# Fitting a minibinder to a helical face of a transposase

The site posed a problem of mixed chemistry. Its helices carried leucines, methionines and phenylalanines, which favor burial, close beside charged and polar side chains, which are costly to take out of water. A binder had to accommodate both on one surface.

The target was the transposase IS204/IS1001/IS1096/IS1165 DDE domain-containing protein of Lactobacillus crispatus, or possibly one domain of it.

Target sequence: MTGIASIDRFHMVQMLTRSFNIFRVQIMKQFNKSSREYKLLKSPWMLYLMKHDKLNRTTPYYDWHFKDYLTQEHIVLDGLDCDQTLENTYWVMQDFMVVLKELTVRLNKLNVLLMAIEILVIS

Starting binder, a 63-residue minibinder: MTEEEFKEFLSLSIEEKVEKIIERLIEYYEEAEKANKNGEKVSPEFLKQFLEYLKALRAVIRS

Predicted structure:
């Protein structure tokens, strides 16, 4: 009803990241807690929420969780290989992160229109 | 959604389209969260629908 006026970028980002995390944990639980797949989906969870082009992809660093030299991109891509649906979600979310700024501008235009209507009705 | 429902959606103003899509996104998110809290598996169909509504919102914003 008045939900669009109360929707903001913070709520959209929160809804998007919580939805991804629900699915990531669901997939993670299909693997043994000692498996590489479980570790890939559990420990580096914040990397999945970063814009992909901000992930380190050039210089490997030693990672204690994996006892190996890895880039952040390598970790994320290996984790996404655990499930095709999770990978598909990730890439759509990456694109949508760009769209969120456009959504904010569009919602601001809608909010200004709604305020103008309210003023006319009151006056 | 049926063909009739889709045609009705297309006739909506941009504001009405955005509101409808956001309401559906919230409904899907809340159902996923509820299933997750109950230890139930969120179906792949839910994820697919959630992603399709995200794509639809993008299309409306850019229209």

All structures and outcomes here were predicted by a model, and none was measured. Each mutant carried one swap in the binder and was compared with the template, meaning the best design up to that point. The first template was the starting binder, which the model could not place reliably on the target.

## 1. L47→P

When L47→P was introduced, the predicted complex was weaker. Neither version docked convincingly, so contacts could not explain the difference. Proline lacks a backbone NH and may have disturbed the binder's third helix. The template kept L47.

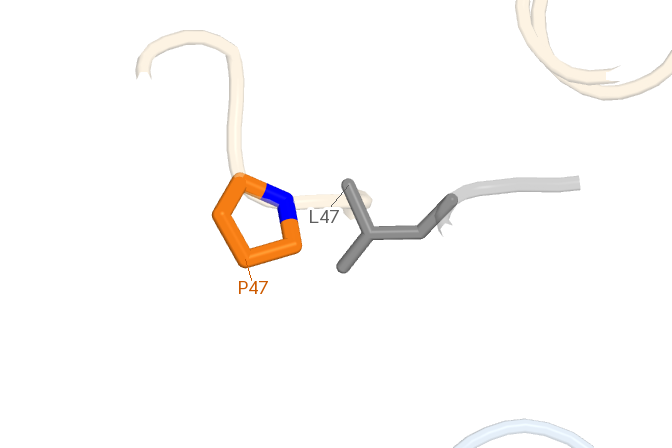
L47→P, with the old binder overlaid on the new pose, the old side chain gray, the new one orange, and no target residue (otherwise blue) near enough to draw. In every panel, a dashed line is a polar contact in that particular model; some don't hold up in repeat predictions, and the text doesn't count them.

## 2. A32→I

A32→I merited a look because it greatly improved predicted binding. The binder now had a credible pose, with I32, in its second helix, resting against target S19 and I22. The larger branched side chain probably supplied a nonpolar foothold beyond alanine's reach. This mutant became the template.

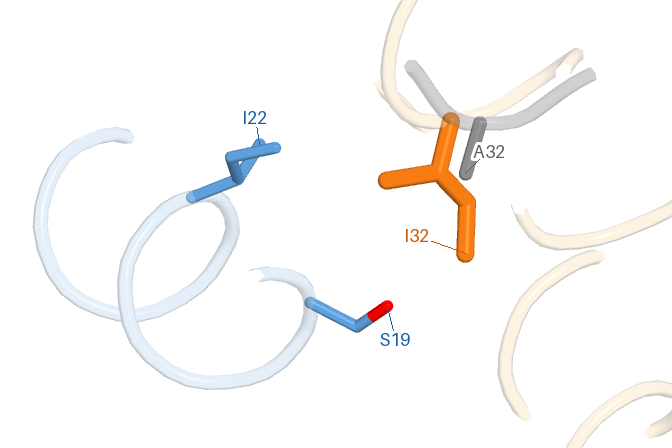
A32→I beside target S19 and I22.

## 3. Y29→H

There was reason to expect weaker binding from Y29→H. In the second helix, the tyrosine had lain against target M15 and R18. Histidine kept those contacts and added hydrogen bonds to target S19 and the M15 backbone, while binder L47 left target T85. The new bonds apparently did not make up for a smaller, more polar ring, and Y29 stayed.

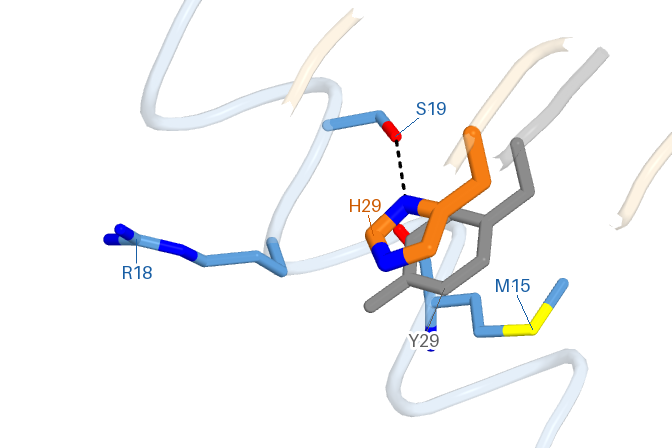
Y29→H with target M15, R18 and S19.

## 4. Y29→S

What Y29→S did to predicted binding was weaken it sharply. Serine touched target M15 and hydrogen-bonded to S19 but no longer reached R18, and binder L47 again lost target T85. Together with histidine, this suggested that covering the methionine and the arginine's long stem mattered more than adding a hydrogen bond. The swap was dropped.

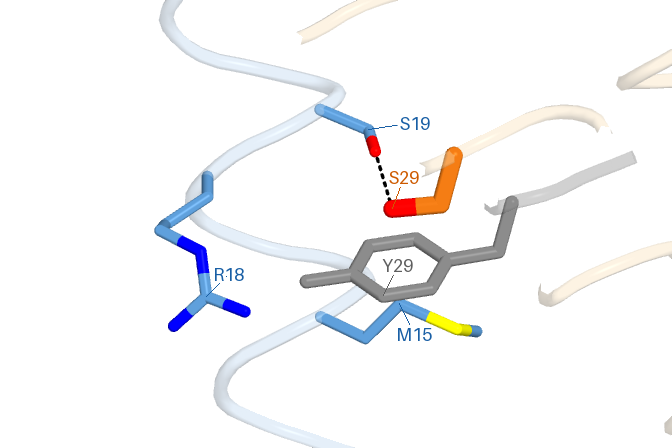
Y29→S near target M15, R18 and S19.

## 5. I14→R

I14→R appeared highly detrimental to binding in the model. The isoleucine, early in the second helix, had leaned on target R106, and with arginine there the binder had no dependable pose. The likely cause was the loss of a compact nonpolar side chain, perhaps compounded by repulsion between the arginines. I14 was retained.

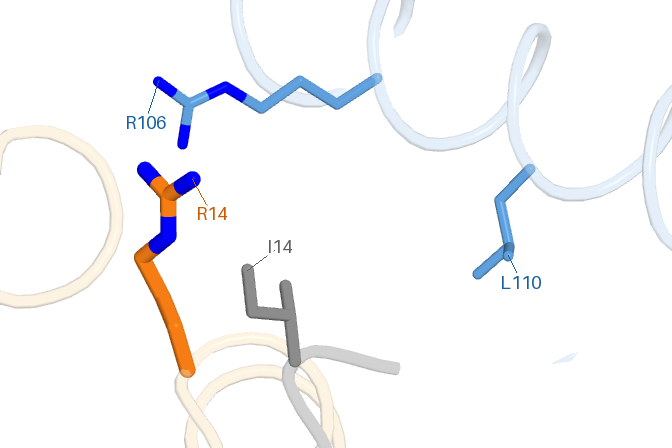
I14→R with target R106 and L110.

## 6. V42→M

With V42→M in place, the modelled complex was about as tight as before. This loop residue kept its backbone hydrogen bond to target Q26, and methionine added packing on the same residue. Elsewhere, binder R58 gained target F96, while binder L47 and L51 lost target T85 and T89. These changes may have cancelled, and the template kept valine.

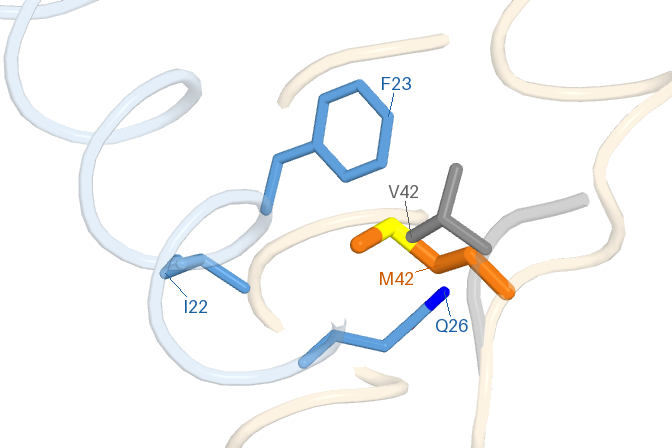
V42→M near target I22, F23 and Q26.

## 7. I14→Q

I14→Q was notable for severely impairing predicted binding. Glutamine replaced the packing on target R106 with a hydrogen bond. Binder R58 gained target F96, but binder L47 and L51 lost target T85 and T89, and binder S63 lost its backbone hydrogen bond to R106. Since neutral glutamine also fared badly, repulsion alone seemed insufficient to explain this position, which probably needed nonpolar character. The template was unchanged.

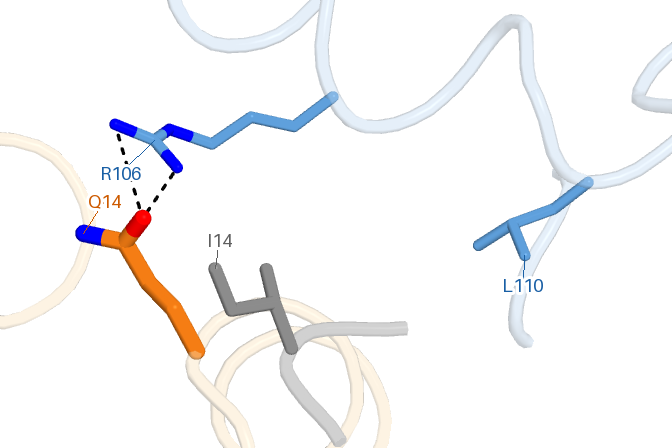
I14→Q beside target R106 and L110.

## 8. I22→K

The model gave reason to expect that binder I22→K would weaken binding. This second-helix isoleucine had contacted target I7. Lysine lay instead along target D8 and M12 and formed a salt bridge with D8, but binder E19 also ended up near that like-charged aspartate. The ion pair may not have repaid this repulsion and the lost hydrophobic contact. Isoleucine stayed.

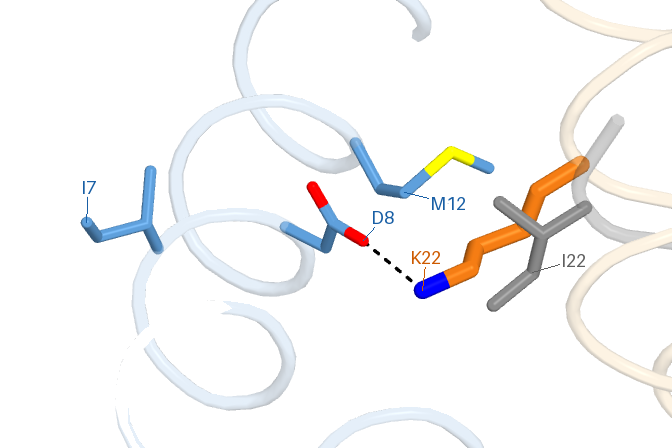
Binder I22→K with target I7, D8 and M12.

## 9. V18→M

The predicted effect of V18→M was to weaken binding greatly. Both side chains met target L103 from the second helix, and binder K55, R58 and R62 even gained contacts with target V92, F96 and V99, respectively. The contacts did not account for the loss, though the longer methionine may have fitted poorly between the helices. The swap was discarded.

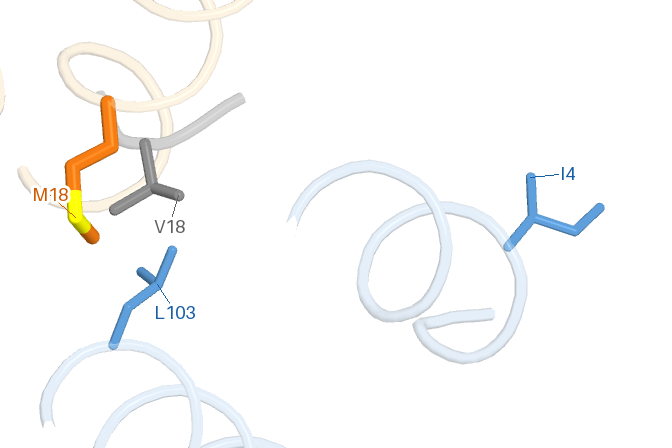
V18→M near target I4 and L103.

## 10. I61→L

I61→L appeared beneficial to predicted binding. Near the end of the third helix, isoleucine had contacted target E102 and L103. Leucine sat against L103, R106 and L107 and kept the backbone hydrogen bond to R106. Branching farther from the backbone may have suited this leucine-lined patch, and leucine also favors helices.

The wider interface shifted too. Binder I22 gained target S6 and F10, and binder L25 gained F10, while binder V18, L54 and L57 lost target L103, V92 and F96, respectively. This mutant became the template.

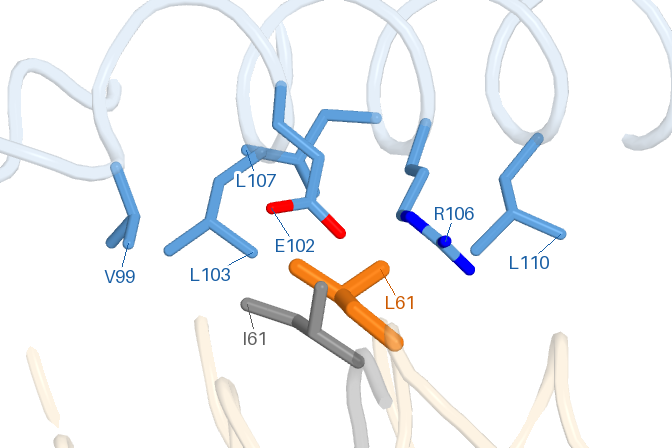
I61→L among target V99, E102, L103, R106, L107 and L110.

## 11. Y29→D

Once Y29→D was introduced, the predicted complex was far weaker. The tyrosine's packing on target M15 and R18 gave way to a binder the model could not position with confidence. Aspartate might in principle have paired with R18, but like histidine and serine it offered less surface and more polarity, which was the likely problem. Y29 remained.

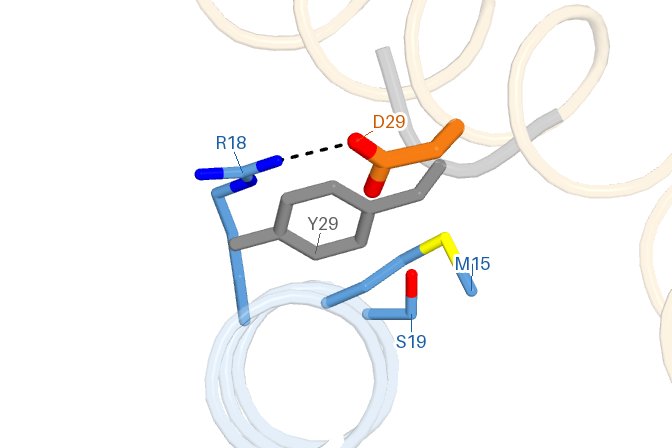
Y29→D with target M15, R18 and S19.

## 12. L54→F

L54→F deserved attention because it improved computed binding. From the middle of the third helix, leucine had touched target L16 and F96. Phenylalanine kept both and extended to M12 and M15, suggesting that this hydrophobic patch had room for a broad ring. Binder I26, P44 and L57 gained target F10, T85 and M12, respectively, while binder E19 left target G3 and binder I22 left target S6 and I7. The mutant was adopted as the template.

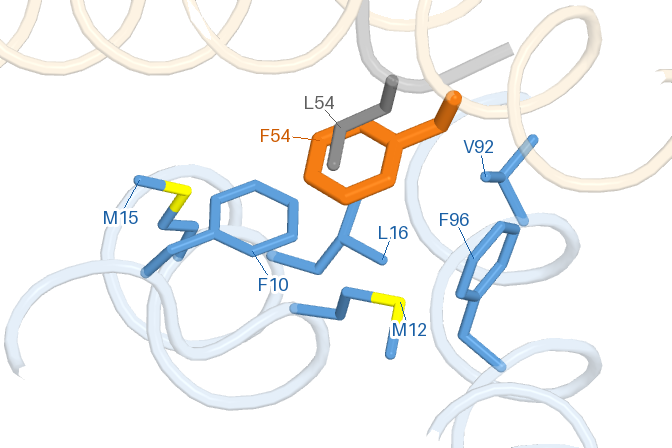
L54→F among target F10, M12, M15, L16, V92 and F96.

## 13. L61→K

There were grounds to expect much weaker binding from L61→K. Leucine had nestled against target L103, R106 and L107, whereas the lysine mutant found no reliable placement. A positive charge was probably ill suited to a spot flanked by leucines and an arginine. The template kept L61.

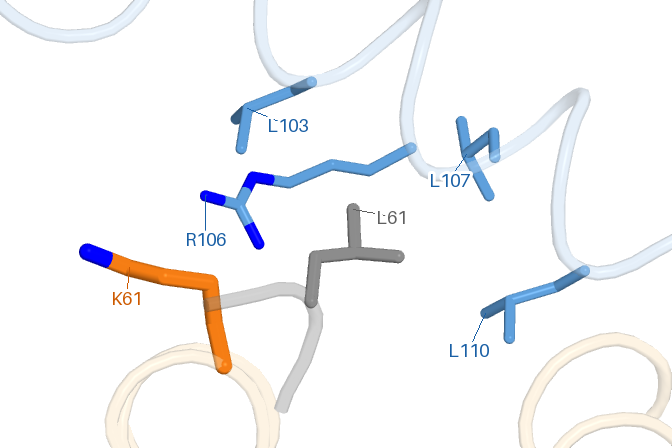
L61→K, overlaid on the earlier design's pose, with target L103, R106, L107 and L110.

## 14. R62→A

What R62→A did to predicted binding was leave it essentially as it was. The arginine, at the end of the third helix, had formed a salt bridge with target E102. Alanine only grazed target R106, and binder R58 picked up target V99. The bridge may have added little because water competes well for charges at an interface's edge. R62 stayed.

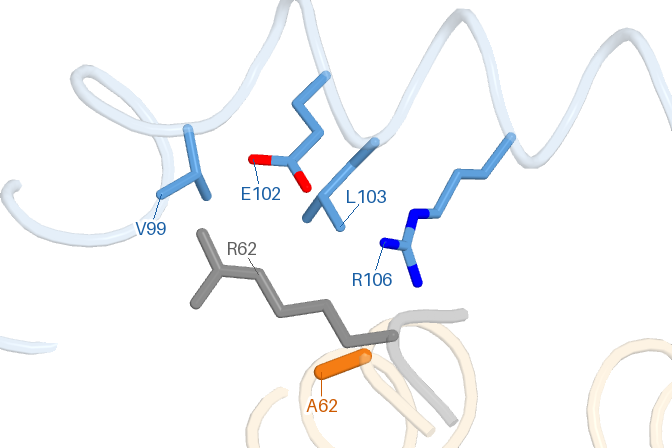
R62→A near target V99, E102, L103 and R106.

## 15. K41→Y

In the model, K41→Y appeared strongly detrimental to binding. The loop lysine had rested on target Q26, while tyrosine lay against F23. Binder F50 gained target M15, but binder I32 lost target S19. The rigid ring may have shifted the loop and the neighboring I32 foothold. The swap was not kept.

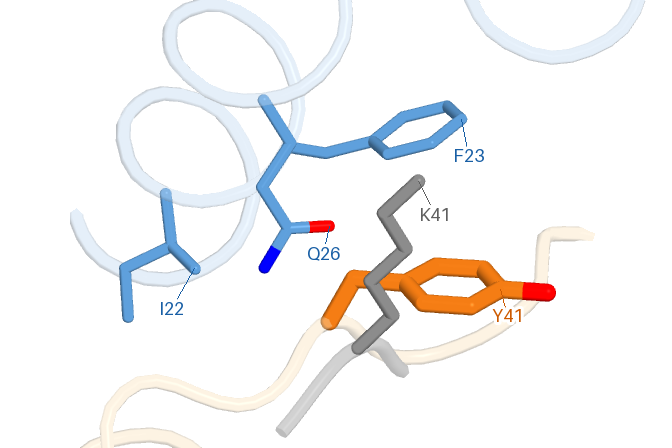
K41→Y, with the old binder overlaid on the new pose, near target I22, F23 and Q26.

## 16. L51→N

When L51→N was made, the modelled complex was much weaker. The third-helix leucine had covered target N88, T89 and V92, and with asparagine the binder's position became uncertain. Although that patch was partly polar, it seemed to call for a nonpolar partner, and asparagine's low helix propensity may also have contributed. L51 was retained.

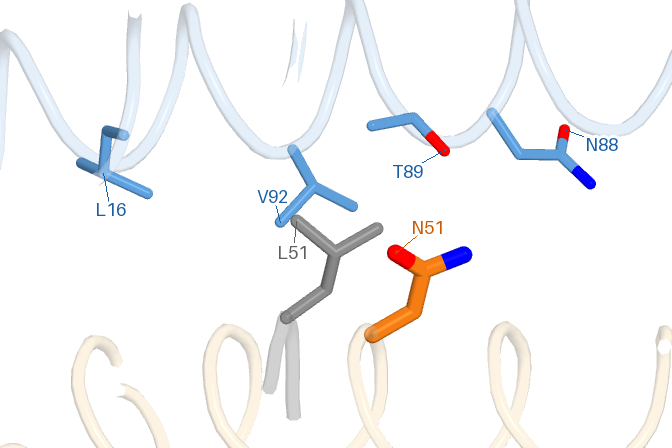
L51→N with target L16, N88, T89 and V92.

## 17. K41→R

K41→R was of interest because it hardly moved predicted binding. Arginine lay on target Q26 just as lysine had. Set against tyrosine, this suggested that a long, flexible, positive side chain suited the loop. The template kept lysine.

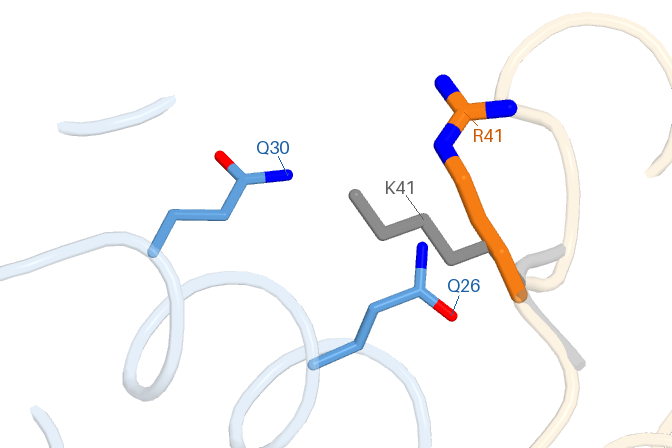
K41→R beside target Q26 and Q30.

## 18. P44→T

P44→T could be expected to make binding neither appreciably stronger nor weaker. At the start of the third helix, threonine preserved proline's contact with target T85, though binder I26 lost target F10. The proline ring seemed dispensable, but with no clear gain it stayed.

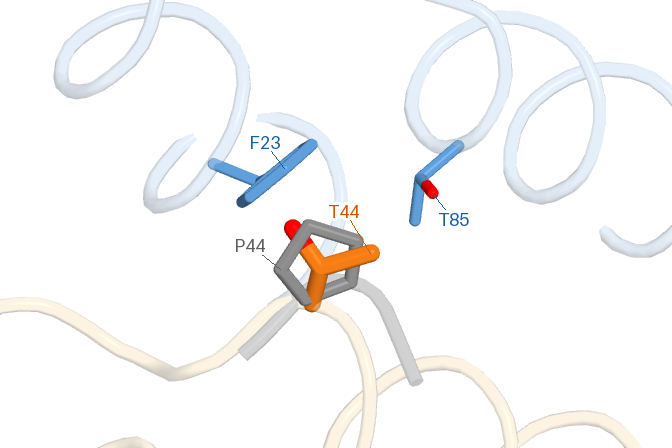
P44→T near target F23 and T85.

## What this target wants from a binder

The best design carried A32→I, I61→L and L54→F. It had a confidently modelled interface and was predicted to bind far better than the starting binder.

Final sequence: MTEEEFKEFLSLSIEEKVEKIIERLIEYYEEIEKANKNGEKVSPEFLKQFLEYFKALRAVLRS

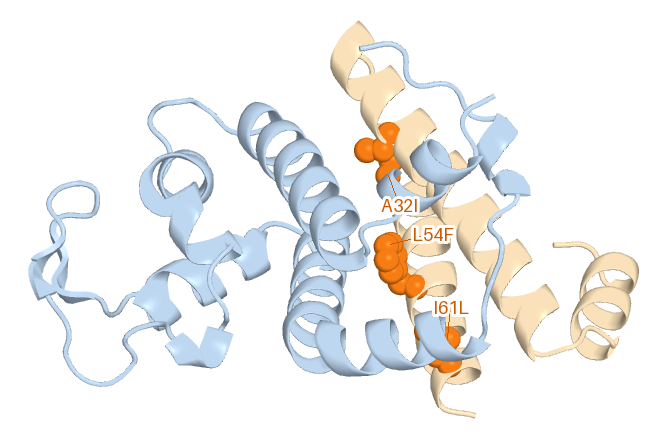
The final complex, with the target pale blue, the binder pale orange and the side chains that differ from the start shown as orange spheres.

The predictions favored nonpolar packing from both long binder helices. In the second helix, that meant a branched hydrophobe at 32 against target S19 and I22, and a large aromatic at 29 over target M15 and R18. Compact hydrophobes were preferred at binder positions 14, 18 and 22, which finally lay against target L110, L110 with V112, and F10, respectively.

In the third helix, the predictions favored leucine at 51 on target N88, T89 and V92, phenylalanine at 54 on target M12, M15, L16 and F96, and leucine at 61 on target L103, R106 and L107. In the loop, they favored lysine or arginine at 41 beside target Q26.

Binder positions 42, 44 and 62 tolerated the swaps tried, even the removal of the salt bridge to target E102. The final salt bridges from binder E30, E33 and R58 to target R9, R18 and D95 went untested.

The predictions argued against polar or charged replacements at binder positions 14, 22, 29, 51 and 61, even where a new hydrogen bond or salt bridge formed. They also disfavored methionine at 18, tyrosine at 41 and, judged only on a binder without a reliable pose, proline at 47.